An arginine on a loop of the target, a single-stranded DNA-binding protein from Burkholderiales, was the most distinctive residue of this site: the starting nanobody surrounded it with acidic and hydrogen-bonding side chains. All structures and changes in binding described here were computed from modelled interfaces, not measured. Residues are numbered sequentially along each chain, not by an antibody scheme.

Target sequence: MIDGLVAGRLYGEAERRTDRAGKAYSLAKVRASTAEGEVLFVNVIAFDDDLCASLHRLRDGDSVALSGSLNPRVWTDKQGNARPALDMVAHRLISMPISDAEQ

Starting nanobody: QVQLQESGGGLVQPGGSLRLSCAASGDNLDFYDMGWYRQAPGHQRELVAVKTIDGATSYTESVKGRFTISRDNARKMVYLQMNSLKPEDTAVYYCNAEYPFPNPEPNDPTDYWGQGTQVTVSS

A model of the two together, with the target as the first chain:
């Protein structure tokens, strides 16, 4: 099991879904950058009710930090190129302590 | 990406018990919803039991109280304990893994299936 922290910005809005057991969960996408500045989208699933509620209060572009279990993947795009993907089962939302500039 | 192989099926008398096993390979079960389905001849495949990533369970009404799904992610195993078996439980039982995250490619499968194991409850 790989556990880690992803810090980035919410891409779009969190979506509510229902699993096959009838339990609600949330799906979100986080835009993060590598050290080289390359963008990676992290697919996030959350089951905890408080975490889901917090995700649904966020708007597109809001700063977010999440900790959870990570599943790194490789997929092949239509051009035959290998591309990274990162999926997370989020367990906690971790607030960013840095104040954002006025907008 | 995950491959599934069922075992433990067989012939049993009504009232008997069986334990089905599903061995997984090729990926981490920690990121899959696991389930058991069954299909009798001439019928559509039906959900029997599911155990999600976060441990939620659900059972179809006809098996509640008799069947128990469990999973051991460290050993990559999923089980179905079937008690008080009835002739109506006769079917091929399939292990299923569903990957709940969006696929990057639209054509990639999100559901993975084993080959099935036959359970026959003879009167």
């Amino acid at each position: 099991m790989i556990d880690g922290l992803v810090a980035g910005r919410l891409y779009g809005e969190a979506e509510r879904r229902t699993d096959r057991a009838g339990k609600a969960y949330s799906l979100a996408k986080v835009r993060a950058s590598t050290a080289e500045g390359e963008v990676l989208f992290v697919n996030v699933i959350a089951f905890d009710d408080d975490l889901c509620a917090s995700l649904h209060r966020l708007r597109d572009g809001d700063s977010v930090a999440l900790s959870g279990s990570l599943n790194p993947r490789v997929w092949t795009d239509k051009q035959g190129n290998a591309r990274p993907a990162l999926d997370m089962v989020a367990h906690r939302l971790i607030s960013m302590p840095i104040s954002d500039a006025e907008q | 990406q995950v491959q599934l192989q069922e075992s433990g099926g067989g012939l049993v008398q009504p009232g008997g018990s069986l334990r089905l096993s599903c061995a997984a390979s090729g990926d981490n079960l920690d990121f899959y919803d696991m389930g058991w389905y069954r299909q009798a001849p001439g019928h559509q495949r039906e959900l029997v039991a599911v155990k999600t990533i976060d441990g939620a369970t659900s059972y179809t009404e006809s098996v509640k109280g008799r069947f128990t799904i469990s999973r051991d992610n460290a050993r990559k195993m999923v089980y179905l304990q079937m008690n008080s078996l009835k002739p109506e439980d006769t079917a091929v039982y399939y292990c299923n893994a569903e990957y709940p995250f969006p696929n990057p490619e639209p054509n990639d499968p999100t559901d993975y299936w084993g080959q099935g194991t036959q359970v026959t409850v003879s009167s």

That arginine, R20, formed salt bridges with the nanobody's E98 and D111 and hydrogen bonds with its Y37 and N96. Elsewhere, CDR2 lay against target residues D19, A21, K23 and F47, while CDR1 and CDR3 covered the target's strands. Each design was built on the best so far, called the reference, and compared with it. All mutations are in the nanobody.

The first design, F31G+S58Y+P100L, was predicted to bind far worse. In CDR1, F31 had rested on the target's S69, L70, N71 and V89, a surface that glycine has no side chain to cover. S58 in CDR2 had touched target A21, and P100 in CDR3 target I45. The mutant could not be placed reliably, so the loss of the ring is only a plausible cause.

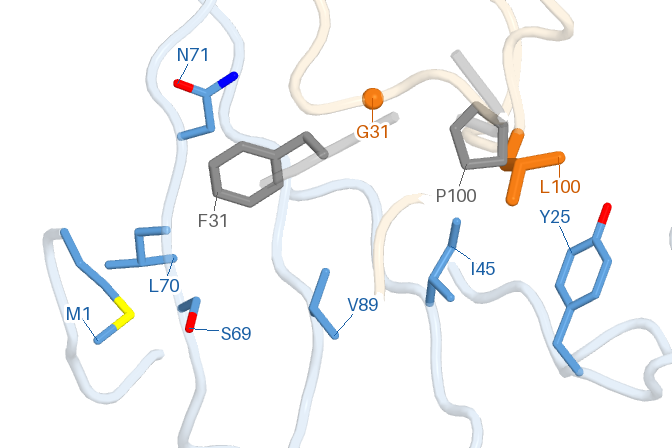
F31G and P100L near target S69, N71, V89 and I45, with old side chains gray, new ones orange and target residues blue. These views use one predicted model apiece and draw its polar contacts as dashes; the text goes by what most predictions agree on, which may be fewer bonds.

With Y99M+E105D, both in CDR3, predicted binding was much weaker. Y99 had hydrogen-bonded to the target's N71 and D87 and leaned on R73, while E105 lay against target W75. Methionine offers neither a flat ring nor a hydroxyl, which may explain why no convincing complex emerged.

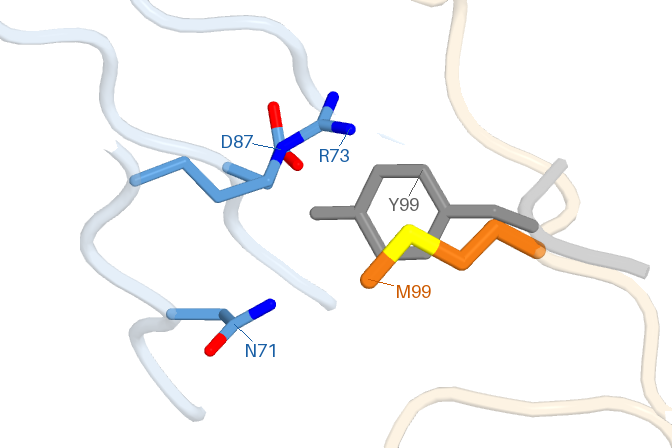
Y99M with target N71, R73 and D87.

P100L+N107P left predicted binding about the same, and the reference stood. Leucine kept the proline's contact with target I45, and P107 only grazed target T76. New hydrogen bonds ran from the nanobody's P102 backbone and N103 to target R73, and from its E105 to the backbone of target K78, without any net benefit.

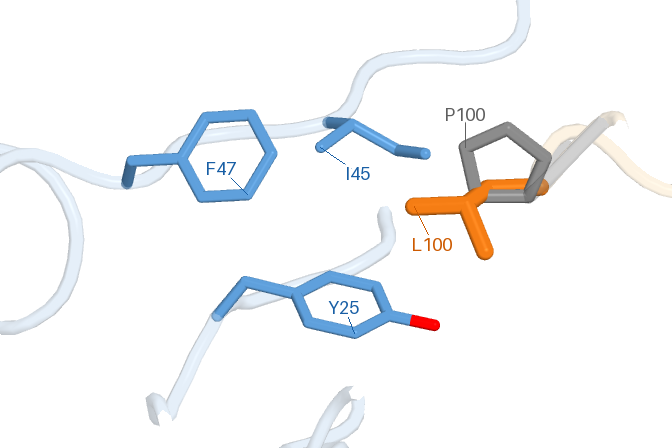
P100L with target Y25, I45 and F47.

S58A+F101Y was predicted to bind worse. A58 still touched target A21. In CDR3, F101 had sat among the target's N43, I45, D87, M88 and V89; tyrosine added V44 but gave up V89, and the nanobody's Y99 lost its hydrogen bond to target N71. The extra hydroxyl may have displaced the loop on this partly hydrophobic surface.

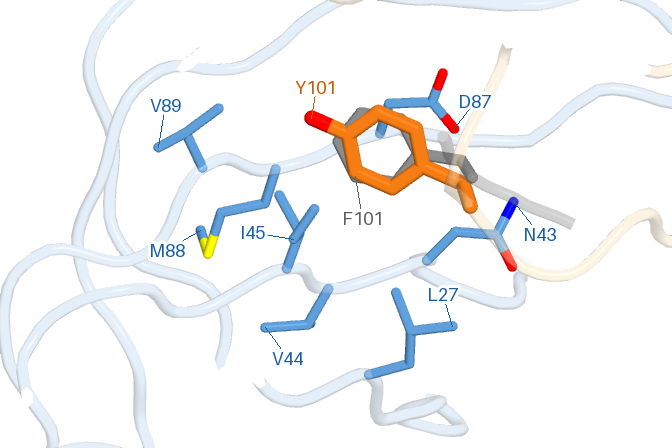
F101Y with target N43, V44, I45, M88 and V89.

Predicted binding was far weaker for Y99G+P104T+E105S. These mutations removed the tyrosine that bonded to target N71 and D87 and replaced both CDR3 residues lying on target W75. No dependable binding mode was found, perhaps because the loop had lost both contact surface and the stiffness of a proline.

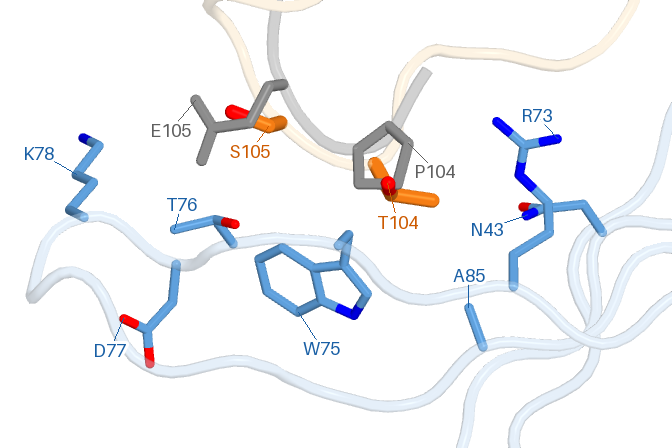
P104T and E105S near target R73 and W75.

F31N+D54I+E105D weakened predicted binding. N31 made a hydrogen bond to target D87 in place of the phenylalanine's broad packing. In CDR2, I54 lost the aspartate's salt bridge to target K23 but packed against K23 and F47, while D105 stayed on target W75. The nanobody's Y99 also swapped its hydrogen bond to target N71 for one to R73. The new polar contacts apparently did not repay the losses.

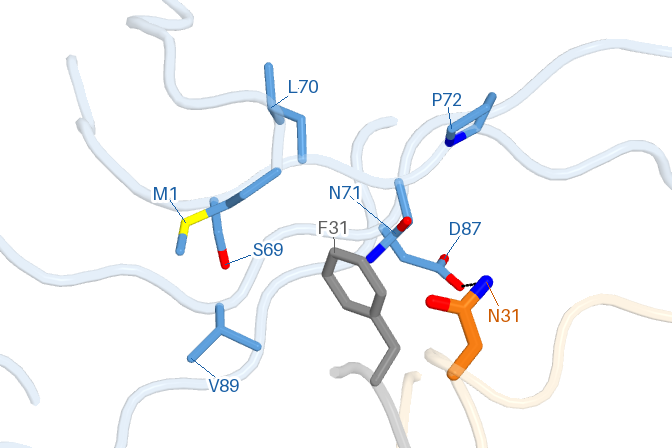
F31N with target S69, N71, D87 and V89.

Y99N+P100L+P102G was predicted to bind much worse. Asparagine, though polar, is shorter than tyrosine; it lost the bonds to target N71 and D87 and scarcely reached R73. L100 moved from target I45 to Y25, and G102 traded the proline's packing on target L27 and N43 for a backbone hydrogen bond to R73. Together these shifts suggested that CDR3 had slipped from its seat.

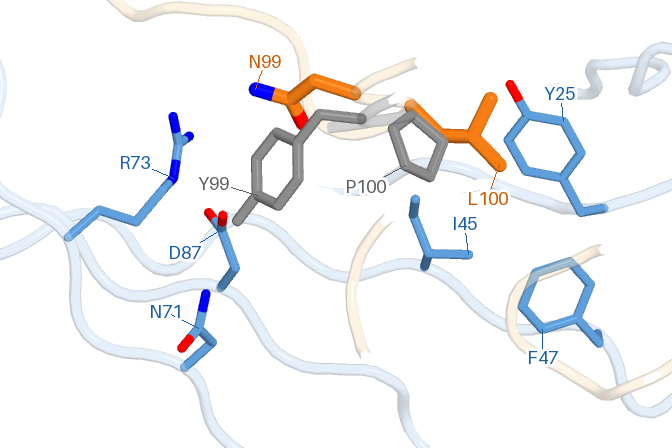
P100L and Y99N with target Y25, I45, N71, R73 and D87.

For V50F+P104E, predicted binding was weaker. In CDR2, valine had touched the target's R20 and A21, whereas the bulkier phenylalanine touched only R20. E104 stayed on target W75 and gained a hydrogen bond to N43. The contacts did not clearly explain the decline, though replacing a proline may have loosened CDR3.

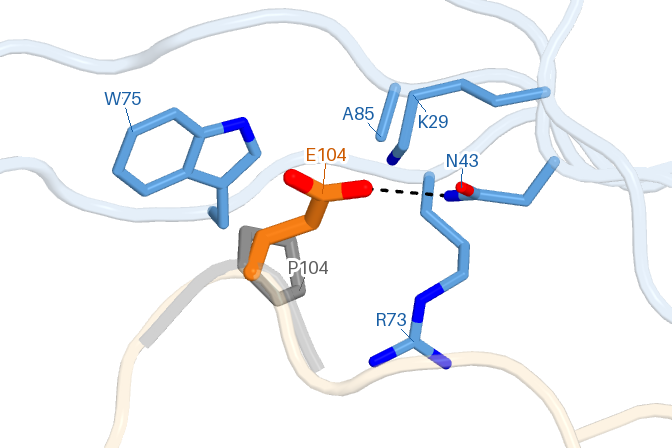
P104E with target N43, R73 and W75.

D54E+F101M+E105V was predicted to bind far worse and gave no trustworthy complex. Glutamate kept the charge that had paired with target K23, but on a longer side chain, and valine replaced the acid beside target W75. Flexible methionine may have been a poor substitute for the rigid ring on target I45, M88 and V89.

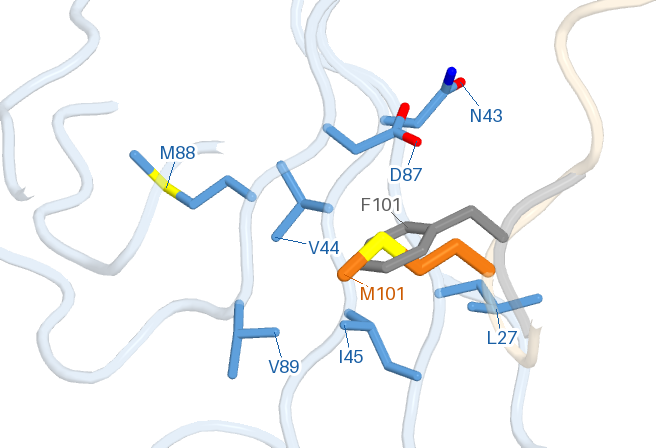
F101M with target N43, I45, M88 and V89.

Much weaker predicted binding also followed D27Y+Y99P+N103Y. The nanobody's D27 in CDR1 and N103 in CDR3 had made no lasting target contact, so suspicion fell on position 99, where proline could not supply the bonds to target N71 and D87. The mutant's placement was too uncertain to check this.

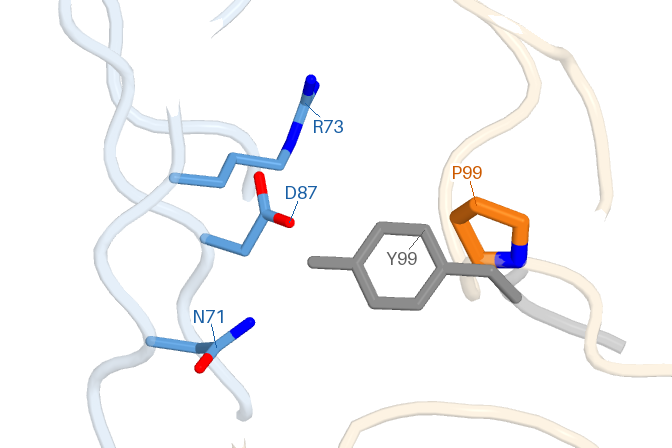
Y99P with target N71, R73 and D87.

I53M+D54I+E105D was predicted to bind better and became the reference. In CDR2, the longer M53 kept the isoleucine's contact with target F47 and also reached V89. I54 packed on target K23 and F47 without the old salt bridge, and D105 remained on target W75. Hydrophobic side chains therefore seemed to suit the area around F47. D54I and E105D had earlier appeared in a weaker design with F31N, but that comparison could not separate the value of adding M53 from that of keeping F31.

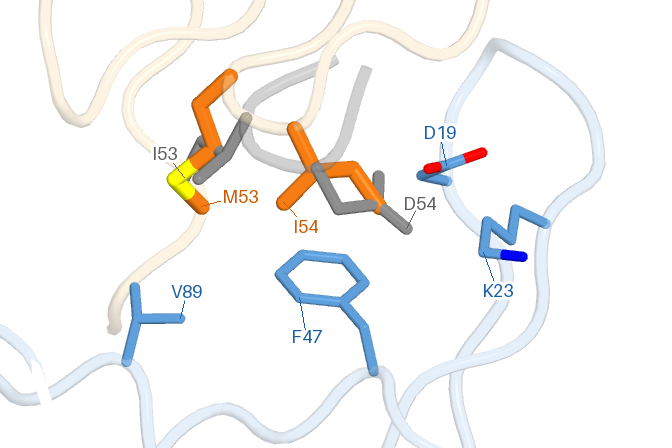
D54I and I53M with target K23, F47 and V89.

Against this new reference, F31T+A56Y+F101L had far weaker predicted binding and no well-defined position on the target. It shrank both phenylalanines flanking target V89, and put a large ring in CDR2 where alanine had only brushed target A21 and K23. Lost aromatic surface or crowding could each have contributed.

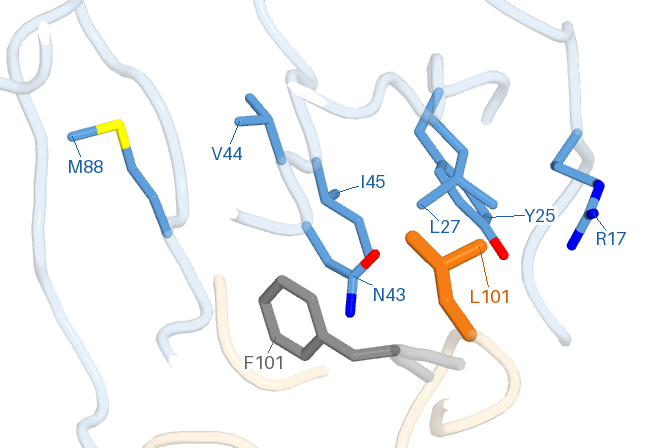
F101L, overlaid on the earlier design's pose, with target L27, N43, I45 and M88.

T57V+Y99A was predicted to bind much worse, again without a reliable complex. T57 in CDR2 had made only a glancing contact with target A21, and valine is similar in size. The likelier cause was alanine's inability to reach the target's N71, R73 and D87.

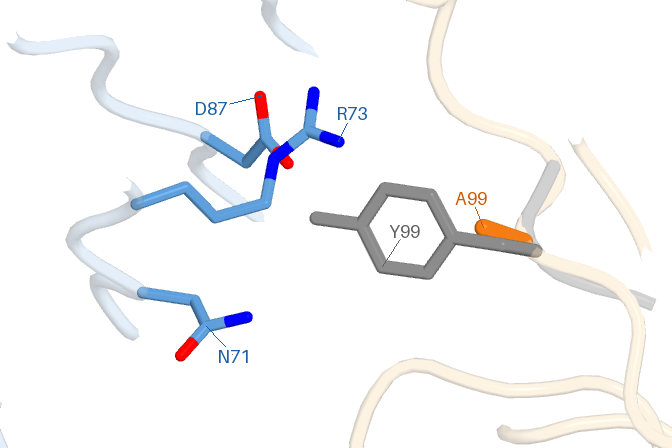
Y99A with target N71, R73 and D87.

With N96P+E98P, predicted binding was far weaker. These CDR3 residues had held target R20 by a hydrogen bond and a salt bridge, respectively. P96 made no stable contact, and P98 merely packed on the arginine. The charged group thus lost polar partners, and the prolines may also have distorted the base of the loop.

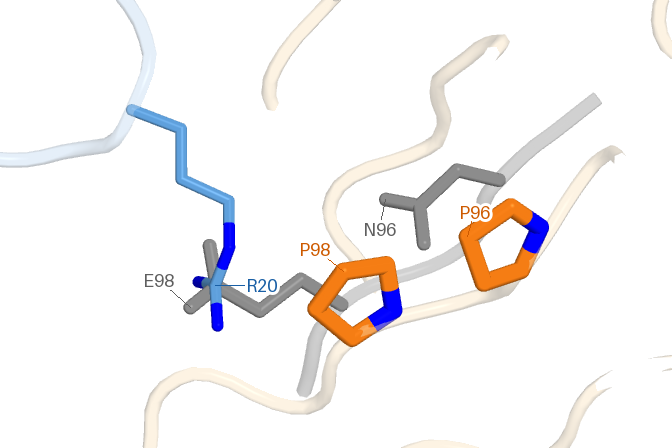
E98P and N96P with target R20.

D33P+I54L was predicted to bind far worse, and its placement was unresolved. In CDR1, D33 had sat near the like charge of target D19, so removing it might have been expected to help, while leucine was a conservative replacement beside target K23 and F47. The old contacts offered little explanation; proline may have strained the backbone.

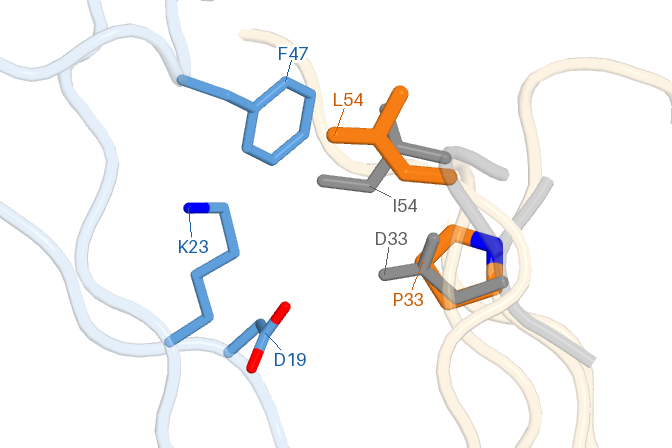
I54L and D33P with target D19, K23 and F47.

Y99N+P102G+T110I made predicted binding much weaker. N99 only skimmed target R73, without the tyrosine's bonds to N71 and D87, and G102 lost the packing on target L27 and N43. CDR3 position 110 had no consistent target contact before or after, which pointed to the other two mutations.

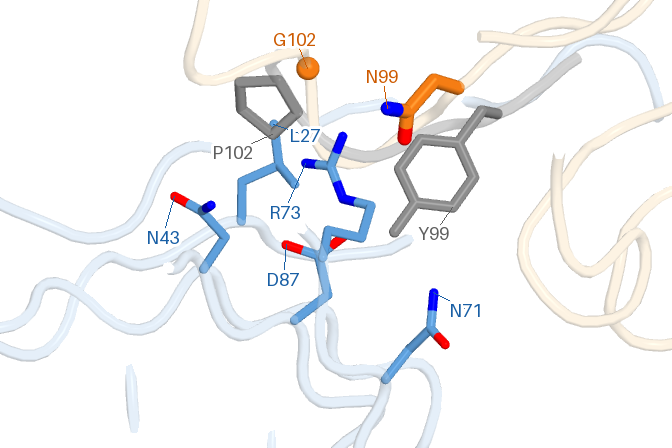
Y99N and P102G with target L27, N43, N71, R73 and D87.

Predicted binding was stronger with S58R+P100L, which became the reference. R58 kept the serine's contact with target A21, and its long side chain added a hydrogen bond to the backbone of target R20. L100 spanned the target's Y25 and I45, where proline had touched only I45. The nanobody's F101 also gained target V44, and its N103 bonded to target R73. P100L had brought no gain alongside N107P, so R58 may have mattered, but neither mutation was tested alone.

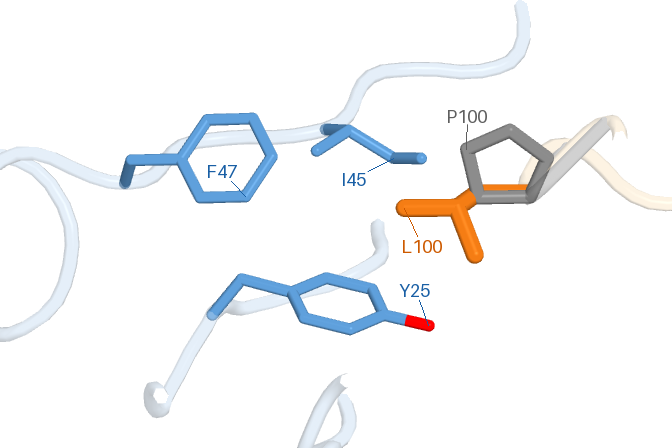
P100L with target Y25, I45 and F47.

N28D+R58K+P102G was predicted to bind far worse than that design. In CDR1, D28 lost the asparagine's faint contact with target N71. K58 kept the positive charge and the contact with target A21, but not the bond to the R20 backbone. G102 gave up packing on target L27 and N43 and a backbone hydrogen bond to N43. The newly gained contacts with target V44 and R73 vanished too, consistent with a looser CDR3.

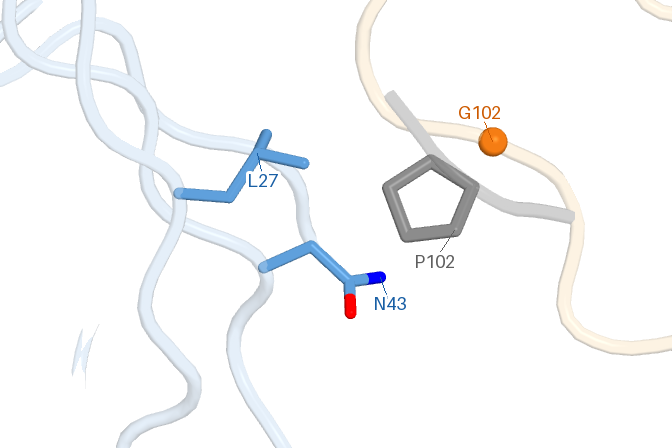
P102G with target L27 and N43.

For D33T+R58S+Y99L, predicted binding was much weaker. T33 removed the like charge beside target D19, but S58 lost the bond to the target's R20 backbone, and L99 made none of the tyrosine's hydrogen bonds. The nanobody's Y37 and N96 also let go of R20. Extra packing by its M53 on target I45 and V89 evidently did not compensate.

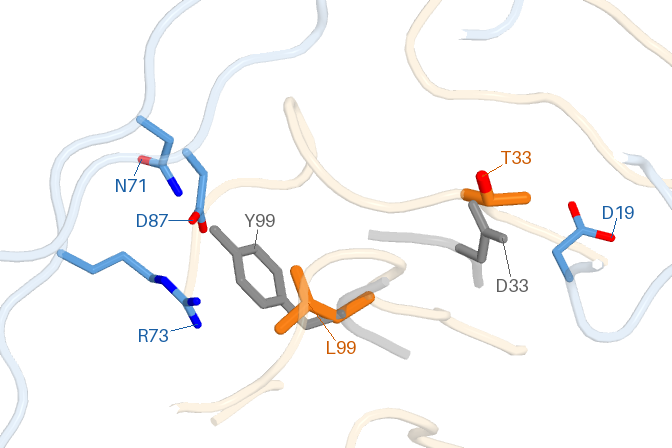
Y99L and D33T with target D19, N71, R73 and D87.

The best design overall carried I53M+D54I+S58R+P100L+E105D. It was predicted to bind far better than the starting nanobody, and its interface was modelled with confidence.

Final nanobody: QVQLQESGGGLVQPGGSLRLSCAASGDNLDFYDMGWYRQAPGHQRELVAVKTMIGATRYTESVKGRFTISRDNARKMVYLQMNSLKPEDTAVYYCNAEYLFPNPDPNDPTDYWGQGTQVTVSS

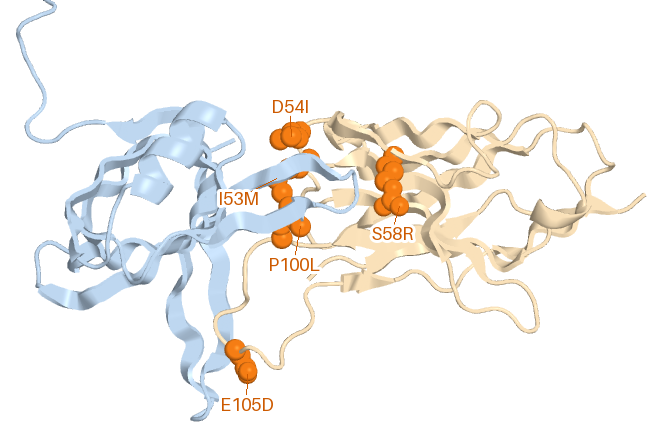
The final complex, with the target pale blue, the nanobody pale orange and side chains that differ from the start as orange spheres.

Overall, the predictions favored a nanobody that held target R20 with acids at positions 98 and 111 and hydrogen-bonding side chains at 37 and 96. On the target's strands, they favored tyrosine at 99 for N71, R73 and D87, phenylalanines at 31 and 101 on either side of V89, and prolines at 102, against L27 and N43, and 104, against W75. The gains came with hydrophobic residues at 53 and 54 beside target F47, leucine at 100 across Y25 and I45, and arginine at 58 reaching the R20 backbone.

Because mutations always came in groups, these preferences remained inferences. The predictions argued most consistently against replacing the nanobody's Y99, and also against altering its F31 or F101, putting glycine at 102, or introducing proline at 33, 96 or 98. An added hydrogen bond was not enough when established packing was lost.